Side-chain swaps in a minibinder against a UPF0312 protein

The target was the UPF0312 protein SAMN05216272_107226 from Pseudomonadota: MLKKTLAAVALGCALFGAGQAMAADYQIDKEGQHAFIEFRIKHLGYSWLYGRFDDFDGAFTFDEKNPAADKVKVTIKTDSVNTNHAERDKHLRSAEFLNVAKNPTATFESTAVKADGKQAEIIGNLSLNGVTRPVTIKAELVGQGDDPWGGYRAGFVGSTTLKLKDFNIQTDLGPASQDVELTLSVEGVRQ

The starting binder was an 87-residue helical design: QRREPTEEEDRQEFFRLYNRMEEVAEDGEEAYEIAWDYYFGSPRELRRLLRRMEETADEVAAESDPEYARDYRRIIPVLRRVLRRRQ

Backbone model:
Amino acid sequence: MLKKTLAAVALGCALFGAGQAMAADYQIDKEGQHAFIEFRIKHLGYSWLYGRFDDFDGAFTFDEKNPAADKVKVTIKTDSVNTNHAERDKHLRSAEFLNVAKNPTATFESTAVKADGKQAEIIGNLSLNGVTRPVTIKAELVGQGDDPWGGYRAGFVGSTTLKLKDFNIQTDLGPASQDVELTLSVEGVRQ
Amino acid sequence: QRREPTEEEDRQEFFRLYNRMEEVAEDGEEAYEIAWDYYFGSPRELRRLLRRMEETADEVAAESDPEYARDYRRIIPVLRRVLRRRQ
Repeated sequence: MLKKTLAAVALGCALFGAGQAMAADYQIDKEGQHAFIEFRIKHLGYSWLYGRFDDFDGAFTFDEKNPAADKVKVTIKTDSVNTNHAERDKHLRSAEFLNVAKNPTATFESTAVKADGKQAEIIGNLSLNGVTRPVTIKAELVGQGDDPWGGYRAGFVGSTTLKLKDFNIQTDLGPASQDVELTLSVEGVRQ
Repeated sequence: QRREPTEEEDRQEFFRLYNRMEEVAEDGEEAYEIAWDYYFGSPRELRRLLRRMEETADEVAAESDPEYARDYRRIIPVLRRVLRRRQ
């Protein structure tokens, strides 16, 4: 039977009218380990110290037809800080830095997205160390398409610079070390 | 009877002493190096810092702000306890 039931085809034609916009929801692929948040800070102006957060989750909407309606929400477990140095990570979790005991998560939630081709500015609120500040993430679409498992993926890189004192992190490590550069690399799985 | 400070008490004491040193330091670089080694250094780097501080404490006392020099000396026993705990 070619297209088997005309009633099914009629329902398919209603679905075929799928010119409706699809602001698709994406879940960041934490489980597949295609999700990175890295940071760096200068050691006394000489070199960069790198670290990462190993445990974060997030979701975003991505609609190329209406990028202003896109949204991003990311939640970071602050105790997942990892500089490949156990004692340093212990200090970073302490009250003098991330204060994980009082602030187990840091969160970013977008308030506006301004896209220009593959690039975007994602404006939002970052809550870190109990302080909420506006932050802009410069993002770039790396690629998107059907994946080998029957789904669809979209990957982004993003960057921003934070000032430690803006988040009430009072440990002053010197003037060369006030800025922390963050880089994000995420792959979203369309839901 | 004085008991030995806890790890938490030593961390808080380092933070208080360091902040006072940083506030009164003329150029701050020595204080920043101490903070980097304490917070982010390996046990080997911290041991090296401690040795240097013990060797230079008299020079610091002679050449620095008196409050800086006092806090510099007070950090030394804190670092000794911290190293003992990490070993």

The site combined a target helix carrying E87, R88, K90, H91 and L92, a mostly strand region from I41 to L49, and loops around F97 and L173. The binder faced it mainly with helices 1 and 2. All structures and binding effects here were computed, and none was tested experimentally. Every swap was in the binder, and each mutant was built from and compared with the best design so far.

The first mutant combined N19→H in helix 1 with Y39→N in helix 2. N19 had grazed target Q170, while Y39 lay against H91, F97 and T171, with a backbone hydrogen bond to H91. Predicted binding was far weaker, and no reliable bound pose emerged. Asparagine was probably too small and polar to replace the ring.

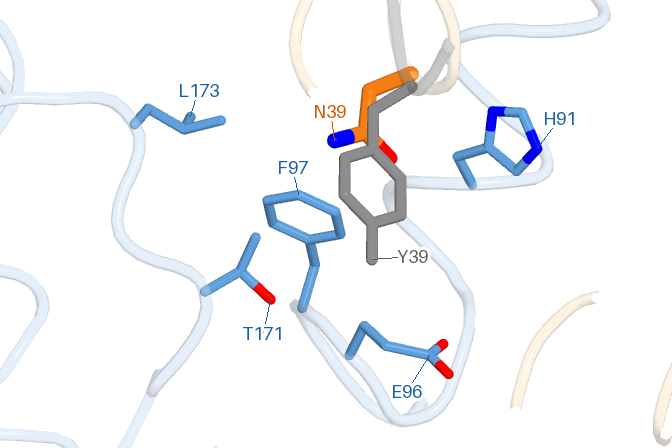
Y39→N overlaid on the earlier pose near target H91, F97 and T171, with the old side chain gray, the new one orange and target residues blue. The close-ups each come from a single predicted structure, whose polar contacts are dashed; the text follows the consensus of the predictions, so the two can differ.

Next came F40→Q in helix 2 and V82→I in helix 4. F40 had nestled among target R88, L92, F97 and L173, its backbone hydrogen-bonded to R88; V82 had no lasting contact. The pair was expected to hurt badly. The binder could not be placed with confidence, plausibly because a polar amide suited that largely greasy pocket poorly.

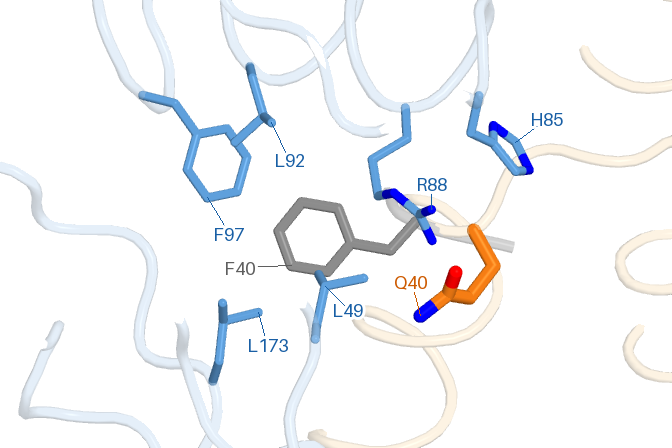
F40→Q overlaid on the earlier pose, among target R88, L92, F97 and L173.

Y38→F removed a hydroxyl from a helix 2 residue that brushed target H91, and F40→R put a charge in the pocket. This mutant was predicted to bind far more weakly, with no dependable pose. Burying arginine beside target R88 would likely be costly.

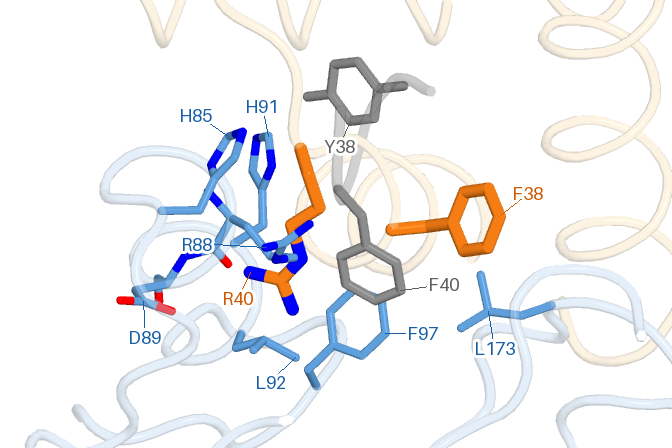
F40→R and Y38→F on the earlier pose, with target R88, H91, L92 and F97.

W36→Q was paired with Y38→N, beside target H91. From helix 2, W36 had rested against target K42, H43, L44, L49 and L173 and hydrogen-bonded to the L173 backbone. Much weaker binding was predicted, and the new contacts were uncertain. Glutamine can donate a hydrogen bond, but presumably could not replace the broad indole surface.

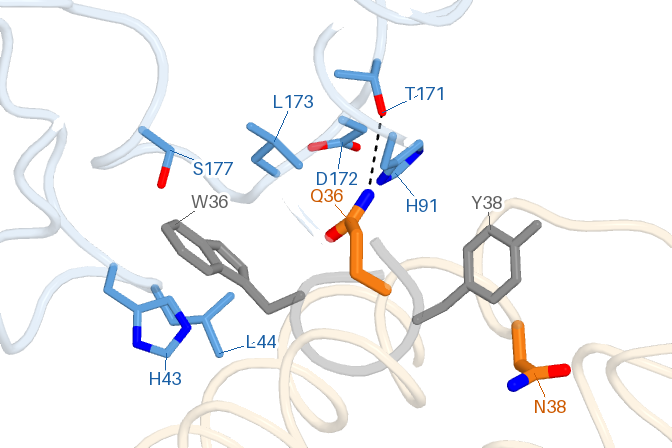
W36→Q and Y38→N with target H43, L44, H91 and L173.

W36→I and Y39→T put β-branched side chains in place of the rings facing target L173 and F97. Together they were expected to hurt severely, leaving no convincing pose. Both probably reached less far into the site, and isoleucine, though hydrophobic, had no side-chain hydrogen bond to offer.

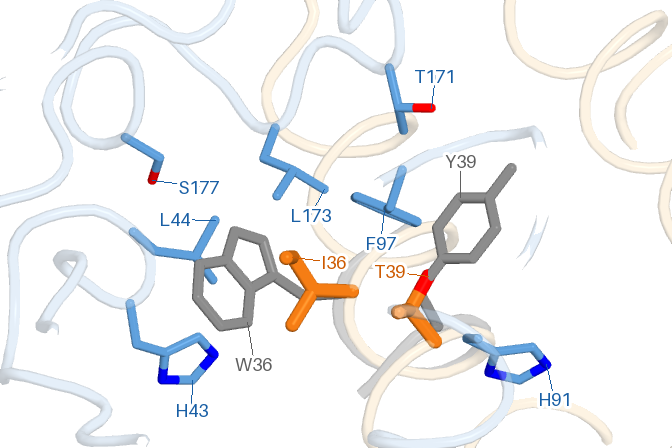
Y39→T and W36→I on the earlier pose, near target L44, H91, F97 and L173.

Another mutant joined F15→A to W36→N. F15, on helix 1, had covered target E96, Q170 and T171. The prediction was for far weaker binding, without a settled placement. Stripping aromatic surface from both helices was the likely cause, though the share of each swap was unknown.

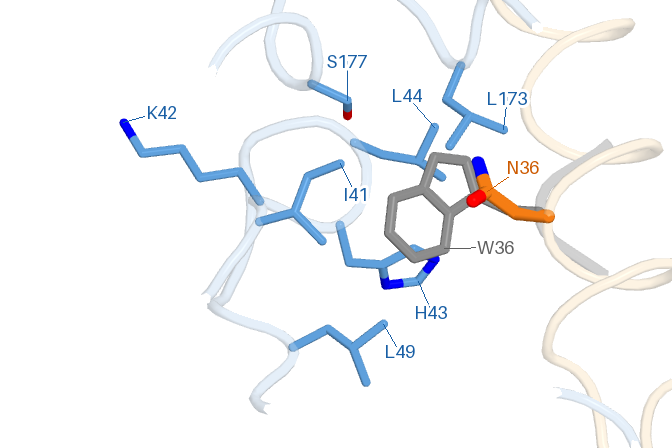
W36→N overlaid on the earlier pose, beside target K42, H43, L44, L49 and L173.

F40→E changed the pocket residue, and G41→N changed the adjoining loop glycine, which had lightly touched target H85. These swaps were expected to hurt greatly. No trustworthy pose remained. A carboxylate would be expensive to bury among leucines, and losing glycine may also have strained the turn.

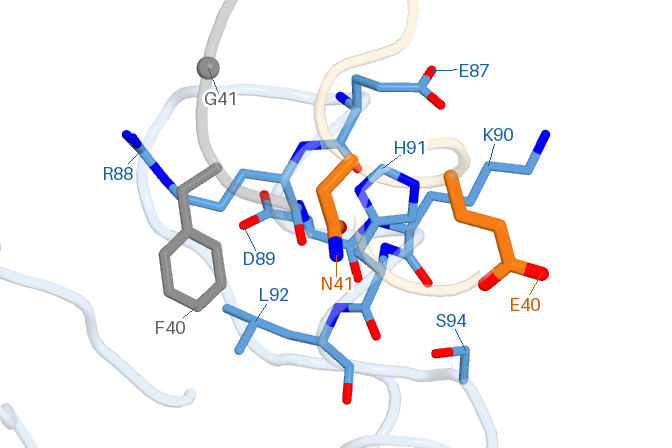
F40→E and G41→N on the earlier pose, with target E87, R88, H91 and L92.

W36→H and Y39→Q placed smaller polar groups where the rings had met target L49, L173, H91 and F97. The mutant was predicted to bind much more weakly, and its position was unresolved. Histidine kept a ring and an NH donor, which apparently did not suffice, at least with Y39 also replaced.

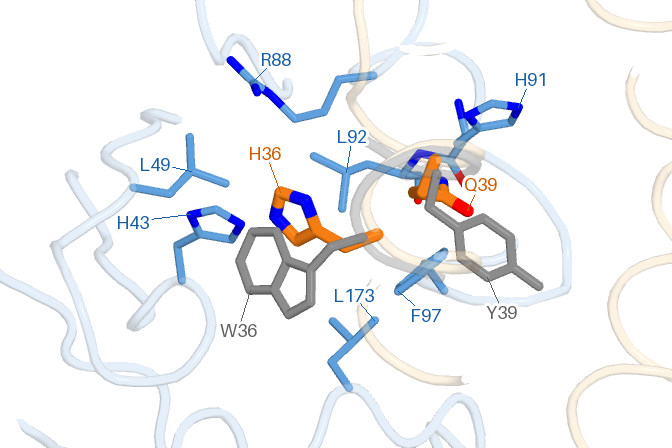
Y39→Q and W36→H on the earlier pose, near target H43, H91, F97 and L173.

E22→K reversed a helix 1 negative charge close to target D172, while Y39→R replaced the ring beside H91 and F97. Binding was predicted to be weaker, though the drop was less severe than in the preceding mutants. The pose was again uncertain. Relieving repulsion from D172 may have partly offset the lost ring, or arginine's long chain may have preserved some packing.

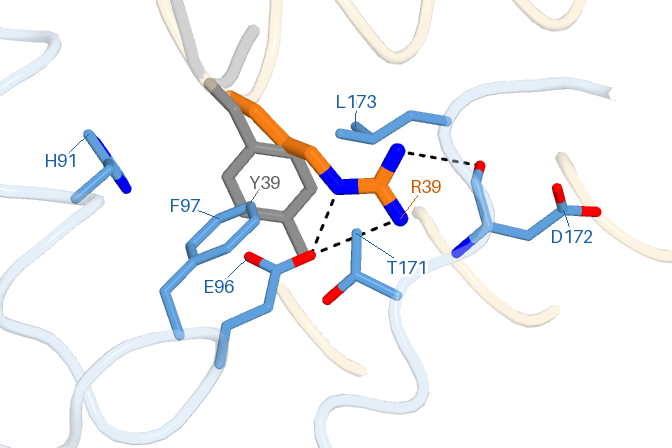
Y39→R with target H91, E96, F97 and T171.

Y32→L altered a helix 2 residue that lay along target L173, G174 and P175, and F40→Y added a hydroxyl to the pocket ring. The combination was expected to hurt a great deal. No reliable contacts could be assigned. The hydroxyl may have crowded the pocket, but leucine may also have covered the loop less well.

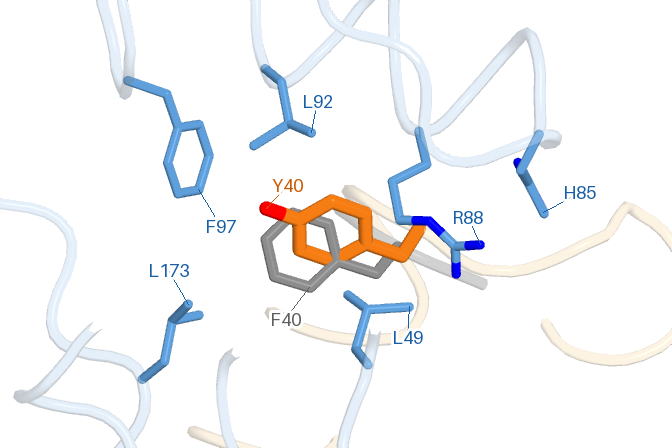
F40→Y overlaid on the earlier pose, among target R88, L92, F97 and L173.

Q12→K in helix 1 and E33→K in helix 2 changed residues that skimmed target E96 and L44, respectively. This mutant was predicted to bind more tightly and became the best design so far, so both lysines were carried forward. Each made only the same glancing contact as before, which did not explain the gain. Longer-range attraction to acidic target residues such as E96 was one possibility.

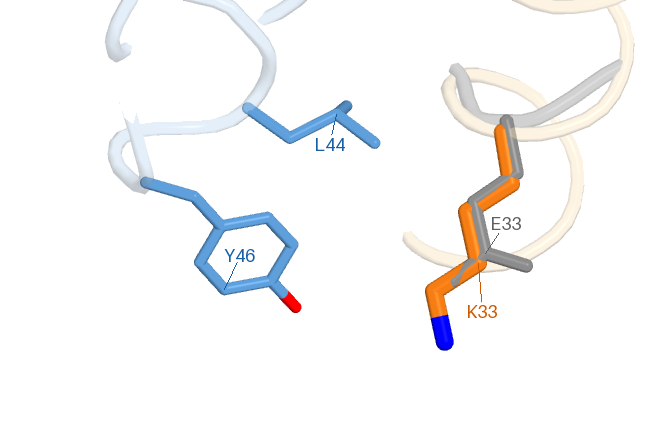
E33→K beside target L44 and Y46.

On that background came Y18→I and W36→Y. Y18, in helix 1, had hydrogen-bonded to the backbone of target D172, as W36 had to that of L173. Far weaker binding was predicted, with no secure pose. Isoleucine could not supply the first bond, and tyrosine probably matched neither the shape nor the donor position of tryptophan.

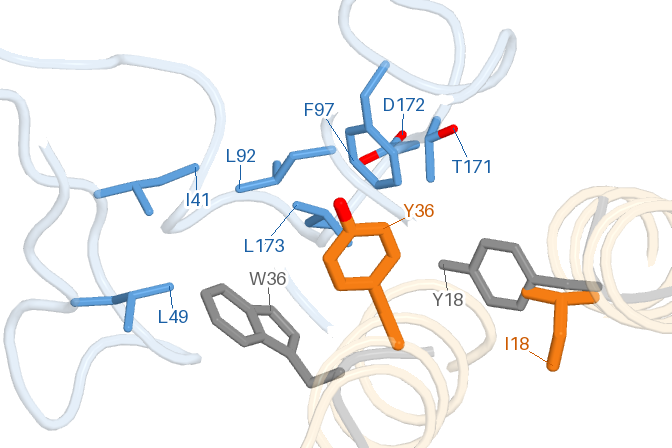
W36→Y and Y18→I on the earlier pose, with target L49, F97, D172 and L173.

E29→V, at a helix 2 position just touching target Y46, was tried with the pocket swap F40→Y. The two were expected to hurt heavily, and the binding geometry was unclear. Tyrosine had now fared poorly alongside different partners, suggesting that the pocket disfavored its hydroxyl, although that swap was never tested alone.

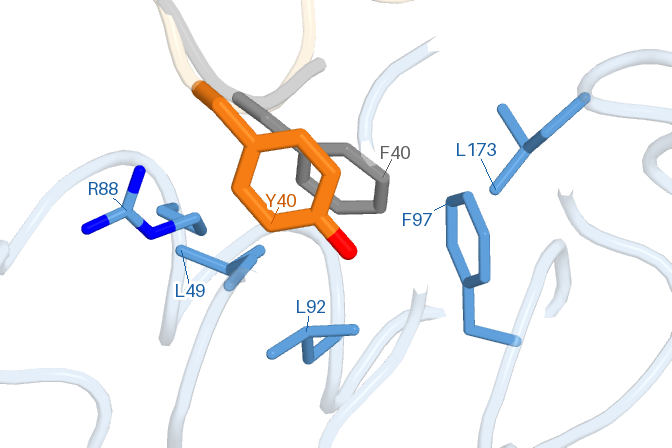
F40→Y on the earlier pose, surrounded by target L49, R88, L92, F97 and L173.

K33→Q neutralized the lysine near target L44, and F40→L made the pocket residue aliphatic. This mutant was predicted to bind far more weakly and could not be positioned reliably. Taken with the other swaps at position 40, it suggested that the pocket needed phenylalanine's size and flat shape as well as its hydrophobicity, though losing K33 may have contributed.

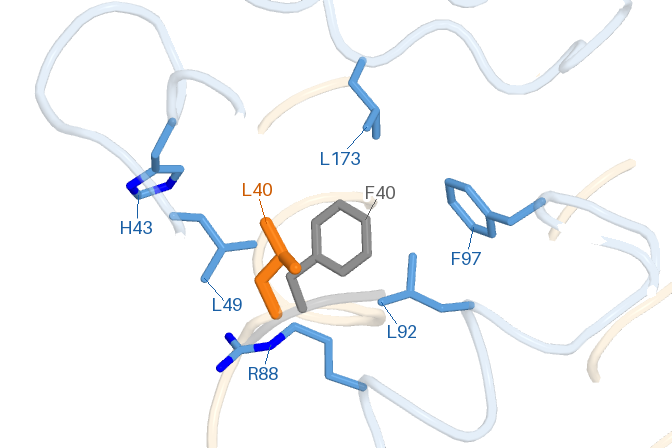
F40→L overlaid on the earlier pose, near target L49, L92, F97 and L173.

E22→L removed the acid near target D172, and P43→Y changed a helix 3 residue with no persistent target contact. The pair was expected to help, and both joined the best design so far. L22 rested against D172 and Y43 made no steady contact, while the backbone hydrogen bond from binder Y39 to target H91 was lost. Relief of charge repulsion seemed the likeliest benefit, but the swaps were not separated.

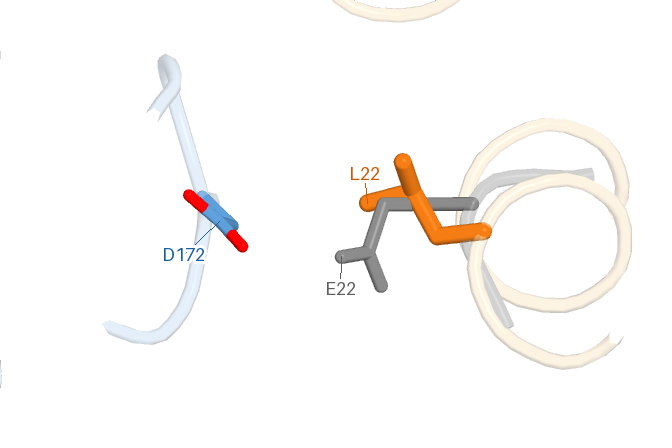
E22→L next to target D172.

D65→N in a loop and D71→L in helix 4 removed two acids, neither in regular contact with the target. Tighter binding was predicted, and both were kept. The new residues also stayed off the interface, but binder F15 picked up packing against target Q170, and Y39 recovered its backbone hydrogen bond to target H91. The effect was presumably indirect, perhaps through net charge or a steadier helix.

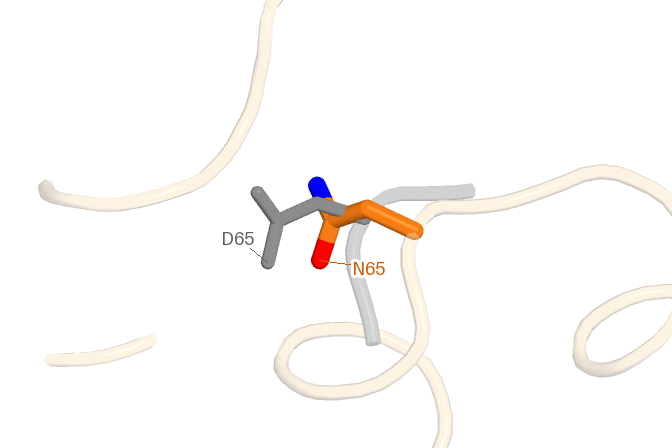
D65→N, with no target residue near enough to be drawn.

The best design overall carried Q12→K, E22→L, E33→K, P43→Y, D65→N and D71→L. It had a confidently modeled interface and was predicted to bind far more tightly than the start. Its sequence was: QRREPTEEEDRKEFFRLYNRMLEVAEDGEEAYKIAWDYYFGSYRELRRLLRRMEETADEVAAESNPEYARLYRRIIPVLRRVLRRRQ

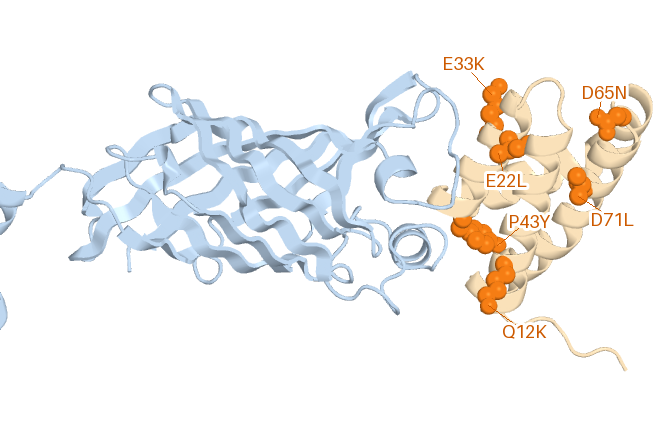
The whole final complex, with the target pale blue, the binder pale orange and side chains that differ from the start as orange spheres.

For this target, the predictions favored an aromatic core on binder helix 2: tryptophan at 36 to span the target's K42 to L49 region and hydrogen-bond to the L173 backbone, tyrosine at 39 against H91, F97 and T171, and phenylalanine at 40 among R88, L92, F97 and L173. Around that core, binder F15, Y18 and Y32 held the target loop from Q170 to P175, while binder E7, R11 and R86 formed salt bridges with target K90, E96 and E87, respectively.

The changes to avoid were in the core, since every mutant that altered position 36, 39 or 40 was predicted to bind more weakly, even with a conservative replacement. Because swaps always came in pairs, individual preferences remained inferences. On balance, the predictions favored keeping those three rings and trimming negative charge at the rim and beyond, including an uncharged side chain opposite target D172.